# Reworking a nanobody interface against a response regulator

The target was a two-component system response regulator from the Bacteroidota/Chlorobiota group: MKKKILVIDDELSIRMLLENFLSKSYEVLTRNDGMEGIRFLEEGNMPDLIVADIQMPNMDGYDFIKNIRASGFFRDIPLVMLSGIESSQEKVKCLKLGANDYMVKPFNPEELAIRIELLLARK

The starting binder was a 116-residue nanobody: EVQLQASGGGLVQAGGSLRLSCAASRSILSFLSVGWYRQAPGKQRELVASIGRLGLLIYPDSVKGRFAISRDNAENTVYLQMNSLKPEDTAVYYCNTETLSGRQFWGQGTQVTVSS

Predicted structure:
Amino acid sequence: MKKKILVIDDELSIRMLLENFLSKSYEVLTRNDGMEGIRFLEEGNMPDLIVADIQMPNMDGYDFIKNIRASGFFRDIPLVMLSGIESSQEKVKCLKLGANDYMVKPFNPEELAIRIELLLARK
Amino acid sequence: EVQLQASGGGLVQAGGSLRLSCAASRSILSFLSVGWYRQAPGKQRELVASIGRLGLLIYPDSVKGRFAISRDNAENTVYLQMNSLKPEDTAVYYCNTETLSGRQFWGQGTQVTVSS
């Protein structure tokens, strides 16, 4: 069965890009809101990896990382964060909180796919 | 049918604290989420805090760092610890549950008034 990737981003163009590109290899599930992403997880759905925007409506992306890492159910899910701001301080903060990777928009979807593949190969 | 009984509201000075309680008539783990909403006069009801059945937490920016939701599953009770209260927090606070199918149940409100 294909591995499942949850994409949380309020930009339709990003969701469509990632769904179109990643669906060749993965089952891609999108949500446009951090709260809907939380609902998806609370329903008992277990994605193999999450791609999430740091600037999520109604939810601080840093708090999202902390929330996931504190969970007994979801703490081991790889997290790739997307940001519209190129900031080494923001990147370091995400990684210290437990994100596995950080990419700045606009990004190359081929590069993102490689990073996802490497994270999923680690087990 | 679900009964939700909220309590713990009152009058408090700015900078003070209150703890709200919500007792449920059924196991709170049977719901997708439980939480607290508030409604000030002339405003729409807004989420204040929620905790999902698998433990994920949601707080809007207006209360982050000041409010903390918790639950006691054995007592079917949800708590809202409210610290560093501001006059803007004055509202009727409602506890709420949401089922896996999206149905919501609401308790009676409890008034919180924060004086300057």
């Amino acid at each position: 069965m294909k591995k499942k990737i949850l994409v949380i981003d309020d930009e339709l163009s990003i969701r469509m890009l990632l769904e179109n590109f990643l669906s060749k290899s993965y089952e891609v599930l999108t949500r446009n809101d951090g709260m809907e992403g939380i609902r998806f997880l609370e329903e008992g759905n277990m994605p193999d990896l999450i791609v999430a925007d740091i600037q999520m409506p109604n939810m601080d992306g840093y708090d999202f990382i902390k929330n996931i890492r504190a969970s007994g159910f979801f703490r081991d899910i790889p997290l790739v964060m997307l940001s519209g701001i190129e900031s080494s301080q923001e990147k370091v903060k995400c990684l210290k909180l437990g994100a596995n990777d950080y990419m700045v928009k606009p990004f190359n979807p081929e590069e993102l796919a490689i990073r996802i593949e490497l994270l999923l190969a680690r087990k | 049918e679900v009964q939700l009984q909220a309590s713990g509201g009152g009058l408090v000075q700015a900078g003070g604290s209150l703890r709200l309680s919500c007792a449920a008539s059924r196991s709170i783990l049977s719901f997708l989420s439980v939480g607290w909403y508030r409604q000030a006069p002339g405003k729409q009801r807004e989420l204040v805090a929620s905790i999902g059945r698998l433990g994920l937490l949601i707080y809007p920016d207006s209360v982050k760092g000041r409010f903390a939701i918790s639950r006691d599953n054995a007592e079917n009770t949800v708590y809202l610890q409210m610290n560093s209260l501001k006059p803007e927090d004055t509202a009727v606070y409602y506890c709420n549950t949401e089922t896996l199918s999206g149905r919501q149940f609401w308790g009676q409100g409890t008034q919180v008034t924060v004086s300057s």

Numbering runs sequentially along each chain and follows no antibody scheme. All structures and outcomes here were computed, and none was measured.

The site was largely helical, with the nanobody's CDR2 loop gathered around target Glu42. Binder residues 53 to 56 hydrogen-bonded to that glutamate through their backbone, while the loop's hydrophobic side chains rested against target Met35, Ile38, Leu41, Phe73 and Phe74. Binder Leu32 in CDR1 added packing. Salt bridges joined CDR3 Glu98 to target Arg39, and framework Lys64 to target Asp60 and Asp63.

Each design was made from, and compared with, the best one so far, called the parent.

## 1. Positions 32, 53 and 59

The first design swapped binder leucine 32 to proline, arginine 53 to isoleucine and tyrosine 59 to tryptophan. Leu32 lay against target Arg39, Glu42 and Glu43, Arg53 hydrogen-bonded to the backbone of those glutamates, and Tyr59 had no consistent contact. For this variant, predicted binding deteriorated sharply, and the parent stayed. No reliable binding mode emerged. Isoleucine cannot supply arginine's side-chain hydrogen bonds, but any of the swaps could have contributed.

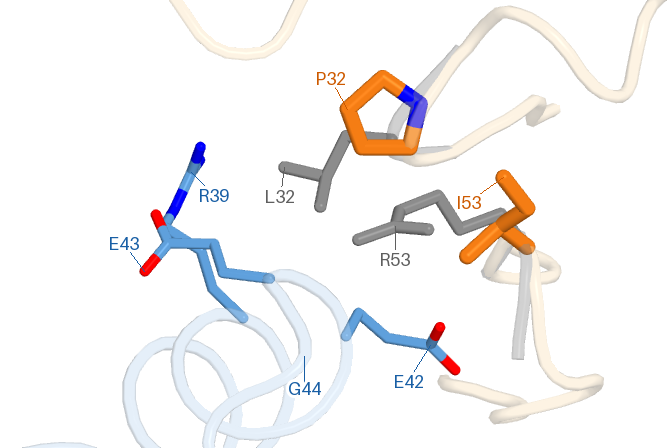
Arginine 53 to isoleucine and leucine 32 to proline are overlaid on the parent's pose, with old side chains gray, new ones orange and target Arg39, Glu42, Glu43 and Gly44 blue. Only one of the repeated predictions is pictured each time, with dashes for its possible hydrogen bonds; the text counts only contacts that most of the models share.

## 2. Position 55

Binder glycine 55, whose backbone bonded to target Glu42, went to alanine. The computed verdict on binding was strongly unfavorable, and the swap was dropped. The nanobody could no longer be placed with confidence. Glycine adopts backbone angles that are costly for other residues, and this loop may have relied on that freedom.

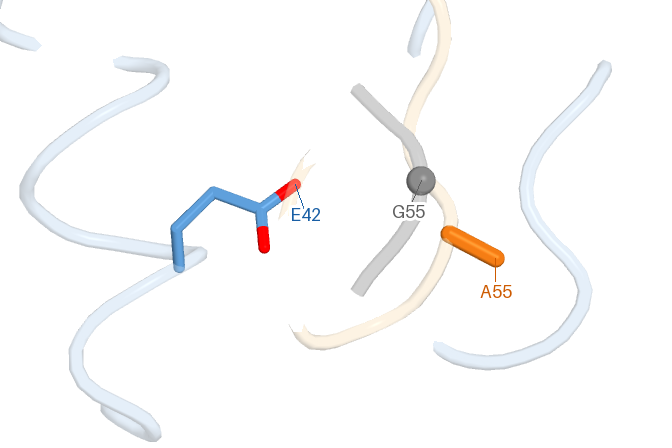
Glycine 55 to alanine is shown beside target Glu42.

## 3. Positions 55, 57 and 58

This design combined glycine 55 to leucine, leucine 57 to glutamine and isoleucine 58 to leucine. The backbones of Gly55 and Leu57 bonded to target Glu42 and Asn67, respectively, and Ile58 touched target Met35 and Ile38. Introducing these swaps greatly lowered predicted affinity, so none was kept. The modelled complex was uncertain. Losing the glycine was a plausible cause, given the alanine result, though it was not isolated here.

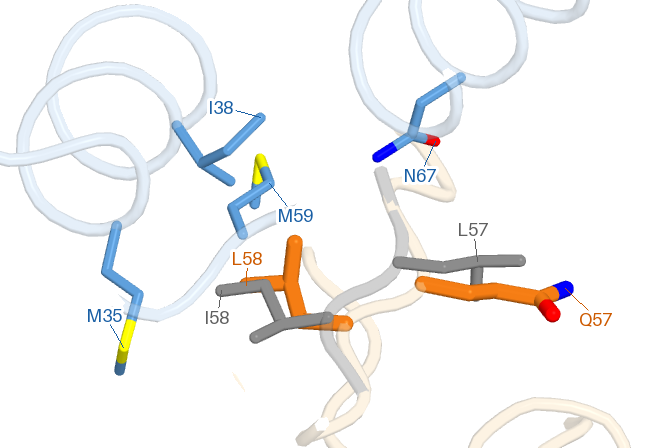
Isoleucine 58 to leucine and leucine 57 to glutamine are overlaid on the parent's pose near target Met35, Ile38, Met59 and Asn67.

## 4. Position 32

Binder leucine 32, nestled against target Arg39, Glu42 and Glu43, was swapped to arginine. Relative to the parent, this was predicted to be highly detrimental, and it was discarded. No dependable pose remained. Although the nearby glutamates might have welcomed a positive charge, repulsion from target Arg39 or the loss of compact nonpolar packing may have mattered more.

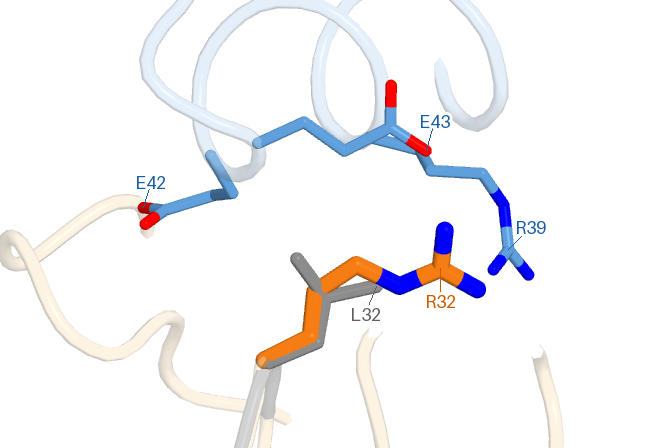
Leucine 32 to arginine is superimposed on the parent's pose beside target Arg39, Glu42 and Glu43.

## 5. Position 54

Binder leucine 54 went to phenylalanine. The leucine touched target Glu42, Phe73 and Phe74, with its backbone bonded to Glu42. The swap raised predicted affinity, and this design became the parent. Phe54 preserved those interactions and also reached target Gly44. The larger, flat ring probably filled the space beside the target's aromatic pair more completely, without disturbing the loop backbone.

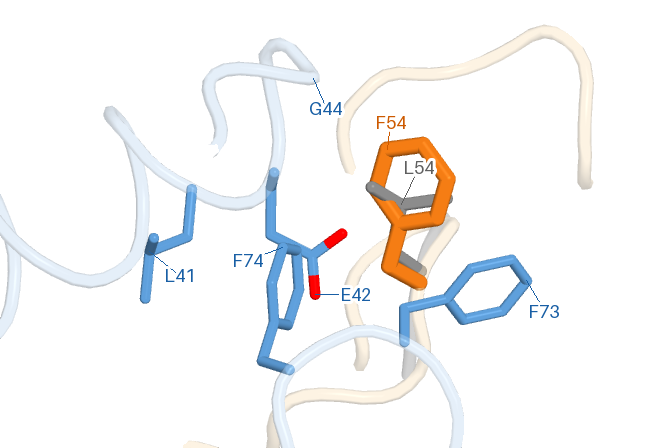
Leucine 54 to phenylalanine is shown among target Leu41, Glu42, Gly44, Phe73 and Phe74.

## 6. Position 52

Binder glycine 52, which only grazed target Glu42, became aspartate. For this variant, binding probably deteriorated severely, and the parent was retained. Its position on the target was unresolved. A new carboxylate so near Glu42 could have repelled or crowded the very residue that the loop held.

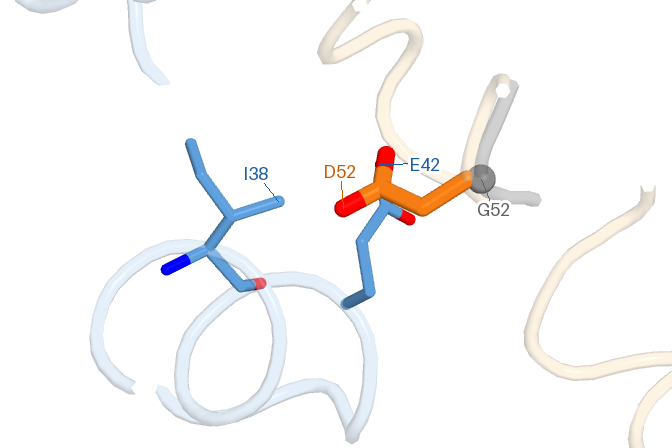
Glycine 52 to aspartate is overlaid on the parent's pose near target Ile38 and Glu42.

## 7. Position 53

Binder arginine 53 was swapped to tyrosine. Its main chain bonded to target Glu42, and its side chain to the backbone of Glu42 and Glu43. The predicted verdict was heavily unfavorable, so arginine stayed. No convincing complex emerged. Arginine's flexible reach and multiple donors suit exposed carbonyls near the end of a helix, a role that a rigid phenol probably could not fill.

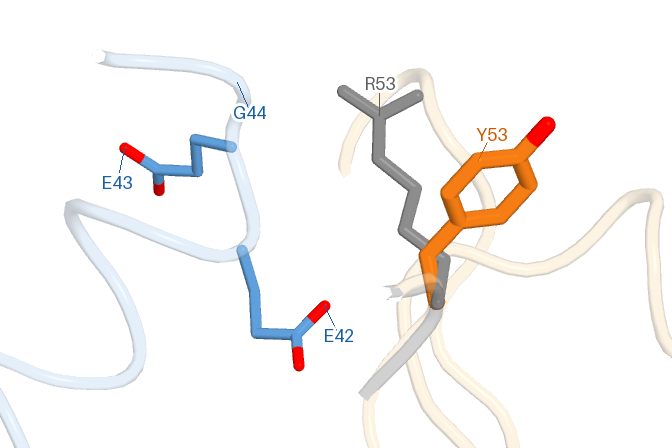
Arginine 53 to tyrosine is shown with target Glu42, Glu43 and Gly44.

## 8. Position 58

Binder isoleucine 58, which in this parent touched target Met35, Ile38 and Met59, went to leucine. Introducing leucine kept predicted affinity about the same, and the parent stayed. Leu58 met the same residues, suggesting that this pliable, methionine-rich patch accepted either branching pattern. That also made the other swaps the likelier culprits in design 3.

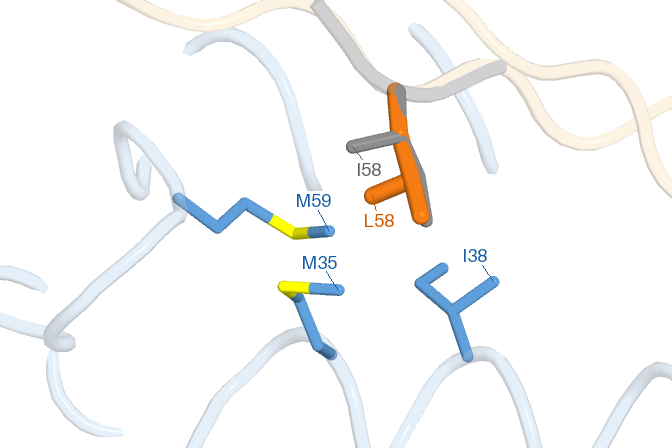
Isoleucine 58 to leucine is shown against target Met35, Ile38 and Met59.

## 9. Positions 32, 55 and 58

Here leucine 32 went to glutamate, glycine 55 to proline and isoleucine 58 to lysine. Leu32 touched target Arg39, Glu42 and Glu43, Gly55 bonded to Glu42, and Ile58 covered the methionine-rich patch. The combination was likely very detrimental to binding and was dropped. Without a trustworthy pose, each swap was suspect: glutamate brought an acid near acids, proline removed a backbone donor, and lysine put charge on a hydrophobic surface.

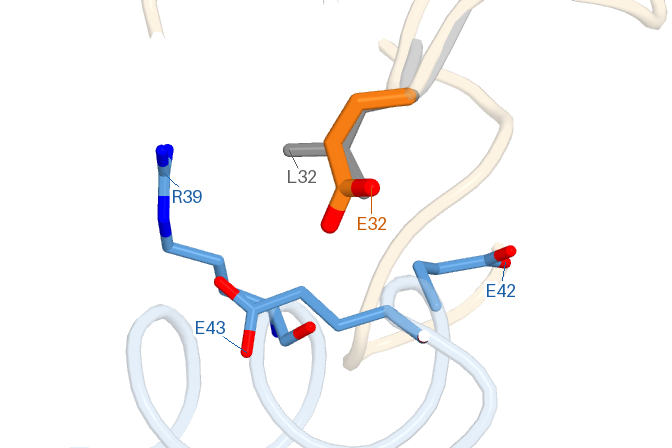
Leucine 32 to glutamate is superimposed on the parent's pose beside target Arg39, Glu42 and Glu43.

## 10. Positions 31, 57 and 104

This design swapped phenylalanine 31 to leucine, leucine 57 to valine and glutamine 104 to asparagine. Of these binder residues, only Leu57 had a steady contact, a backbone hydrogen bond to target Asn67. Together the swaps raised predicted affinity, and all passed into the new parent. Val57 kept that bond, while Leu31 and Asn104 gained no lasting contact. The contacts did not explain the gain, and no single swap could be credited.

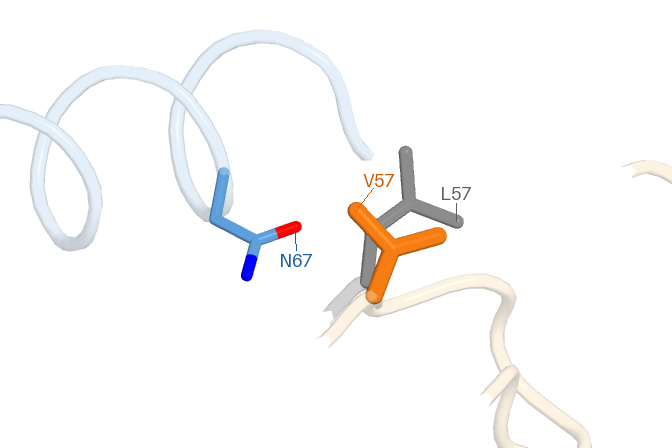
Leucine 57 to valine is shown beside target Asn67.

## 11. Positions 54, 57 and 104

The swaps were phenylalanine 54 to leucine, valine 57 to isoleucine and asparagine 104 to glutamate. Phe54 touched target Glu42, Gly44, Phe73 and Phe74, Val57 bonded to target Asn67, and Asn104 had no regular partner. For this variant, modelled binding deteriorated greatly, and the parent stood. The backbone bonds survived and Glu104 found no steady partner, but Leu54 lost Gly44. Undoing design 5 probably contributed, although that contact alone hardly explained so large a fall.

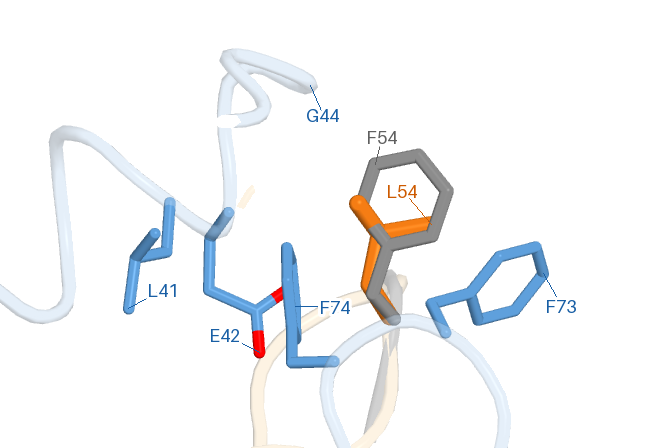
Phenylalanine 54 to leucine is shown among target Leu41, Glu42, Gly44, Phe73 and Phe74.

## 12. Positions 54, 56 and 57

Binder phenylalanine 54 went to glutamine, and leucine 56 and valine 57 both went to arginine. Phe54 met the target's aromatic pair, Val57 bonded to target Asn67, and Leu56 sat among target Ile38, Leu41, Glu42, Asn67, Ile68 and Phe74. The computed verdict was strongly unfavorable, and nothing was carried forward. The binder had no well-defined placement, plausibly because polar and charged groups now faced the hydrophobic center of the site.

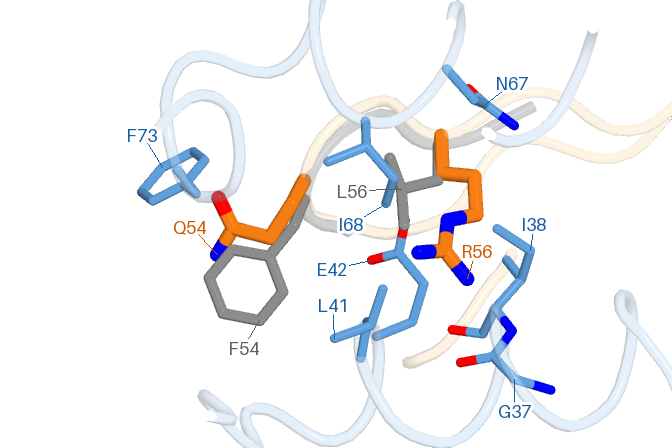
Leucine 56 to arginine and phenylalanine 54 to glutamine are overlaid on the parent's pose near target Ile38, Leu41, Glu42, Asn67, Ile68 and Phe73.

## 13. Positions 53, 54 and 98

This design combined arginine 53 to asparagine, phenylalanine 54 to methionine and glutamate 98 to serine. The old residues engaged, respectively, the target's backbone at Glu42 and Glu43, its aromatic pair and its Arg39. Introducing the swaps lowered expected affinity steeply, leaving the parent in place. No secure pose was found. A shorter donor, a missing ring and a missing negative charge could each have played a part.

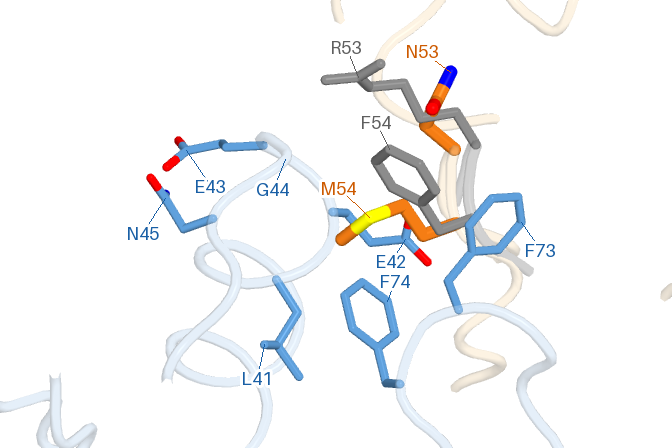
Phenylalanine 54 to methionine and arginine 53 to asparagine are superimposed on the parent's pose near target Glu42, Glu43, Gly44, Phe73 and Phe74.

## 14. Positions 52, 53 and 98

Here glycine 52 became leucine, arginine 53 lysine and glutamate 98 tyrosine. Gly52 brushed target Glu42, Arg53 bonded to the target backbone, and Glu98 paired with target Arg39. Relative to the parent, the set was likely very detrimental to binding, and it was set aside. The complex was too uncertain to read. Leucine may have crowded the loop, lysine lacks arginine's spread of donors, and tyrosine gives up the salt bridge, but these effects were inseparable.

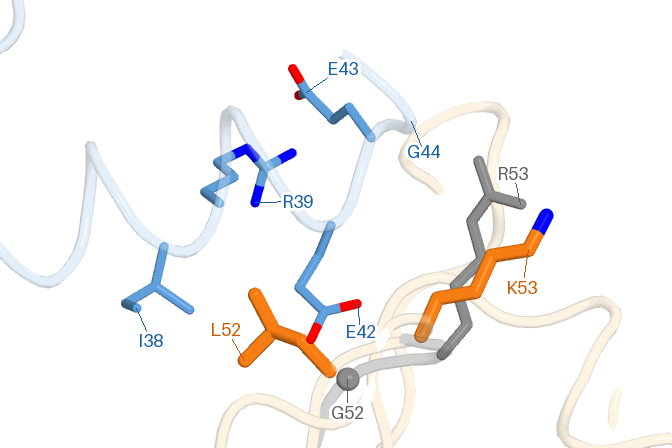
Arginine 53 to lysine and glycine 52 to leucine are overlaid on the parent's pose near target Ile38, Arg39, Glu42, Glu43 and Gly44.

## 15. Position 98

Binder glutamate 98, the salt-bridge partner of target Arg39, was swapped to arginine. This lowered predicted affinity, so glutamate stayed. Arg98 placed its positive charge close to Arg39, and binder Leu32 lost its packing against that same residue. Repulsion probably displaced the target side chain, letting one charge reversal spoil a neighboring contact as well.

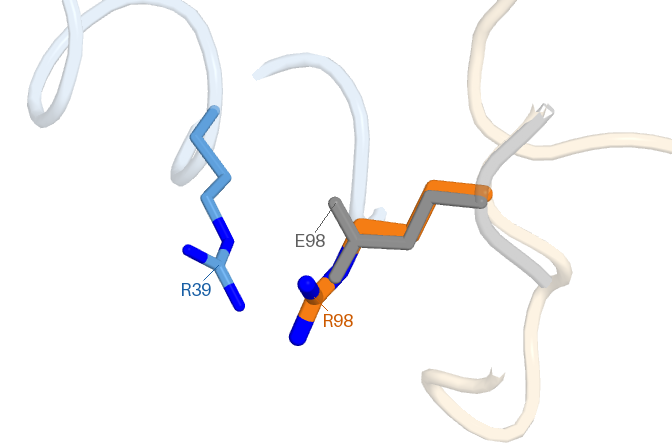
Glutamate 98 to arginine is shown beside target Arg39.

## 16. Position 55

Binder glycine 55, bonded through its backbone to target Glu42, went to tyrosine. For this variant, binding probably deteriorated, and glycine was retained. Tyr55 kept the hydrogen bond and added packing against target Phe73. The loss was milder than with alanine in the starting design, so bulk alone was a poor explanation. The ring's contact may have partly repaid a conformational cost of replacing glycine.

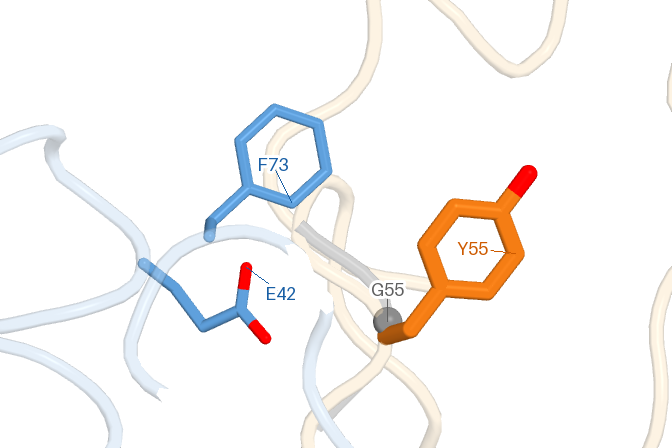
Glycine 55 to tyrosine is shown with target Glu42 and Phe73.

## 17. Positions 52, 56 and 58

The swaps were glycine 52 to serine, leucine 56 to glycine and isoleucine 58 to tryptophan. Gly52 skimmed target Glu42, Leu56 occupied the hydrophobic center, and Ile58 touched target Met35, Ile38 and Met59. The predicted verdict was heavily unfavorable, and the parent remained. No reliable arrangement emerged. Removing the leucine side chain probably left a gap, while serine or tryptophan may have added crowding.

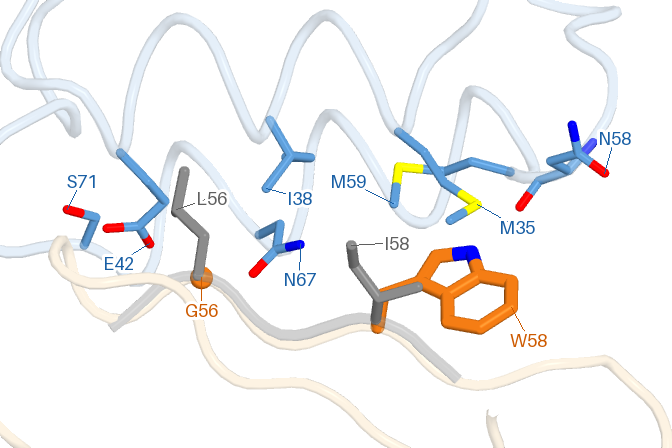
Leucine 56 to glycine and isoleucine 58 to tryptophan are overlaid on the parent's pose near target Met35, Ile38, Glu42, Met59 and Asn67.

## 18. Positions 32, 54 and 56

This design swapped leucine 32 to proline, phenylalanine 54 to glutamate and leucine 56 to phenylalanine. Leu32 rested on target Arg39, Glu42 and Glu43, while Phe54 and Leu56 shared the surface around target Glu42 and Phe74. Introducing the swaps greatly lowered predicted affinity, and they were dropped. The binding mode was again uncertain. Proline may have distorted CDR1, glutamate may have repelled Glu42, and phenylalanine may have overfilled the space at position 56.

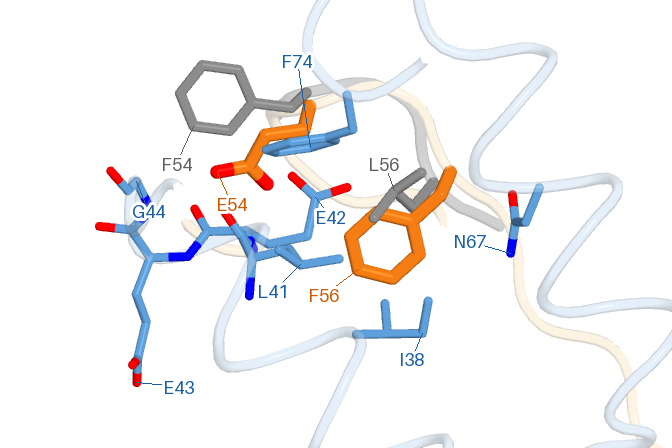
Leucine 56 to phenylalanine and phenylalanine 54 to glutamate are superimposed on the parent's pose near target Ile38, Leu41, Glu42, Asn67 and Phe74.

## The resulting nanobody

The best overall was design 10: EVQLQASGGGLVQAGGSLRLSCAASRSILSLLSVGWYRQAPGKQRELVASIGRFGLVIYPDSVKGRFAISRDNAENTVYLQMNSLKPEDTAVYYCNTETLSGRNFWGQGTQVTVSS

It carried leucine 54 to phenylalanine from design 5, together with phenylalanine 31 to leucine, leucine 57 to valine and glutamine 104 to asparagine. Its predicted binding was far better than that of the starting nanobody, and its interface was modelled with confidence.

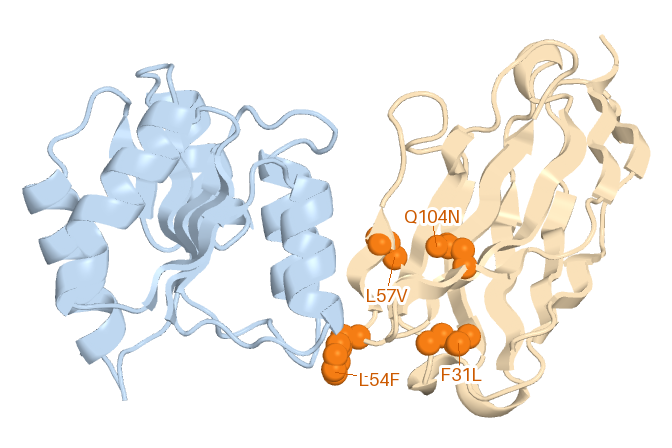
The whole final complex is shown with the target pale blue, the binder pale orange and the side chains that differ from the start as orange spheres.

## What this target wants from a binder

The predictions favored a CDR2 backbone that hydrogen-bonded to target Glu42 and Asn67, with glycines at binder positions 52 and 55 and an arginine at 53 to reach the target backbone. Around that anchor they favored hydrophobic side chains: phenylalanine at 54 beside target Phe73 and Phe74, leucine at 56 in the center, and isoleucine or leucine at 58 against the methionines. Position 57 bonded through its backbone and held valine in the best design. Neither 56 nor 57 was changed alone, so those preferences were less certain.

At the rim, the predictions favored binder Leu32 and an acid at 98, both engaging target Arg39. Binder Lys64 still paired with target Asp63 but was never varied. The changes to avoid, on this computed evidence, were replacing either glycine or Arg53, putting a positive charge at 32 or 98 and, more tentatively, bringing polar or charged side chains onto the hydrophobic patch.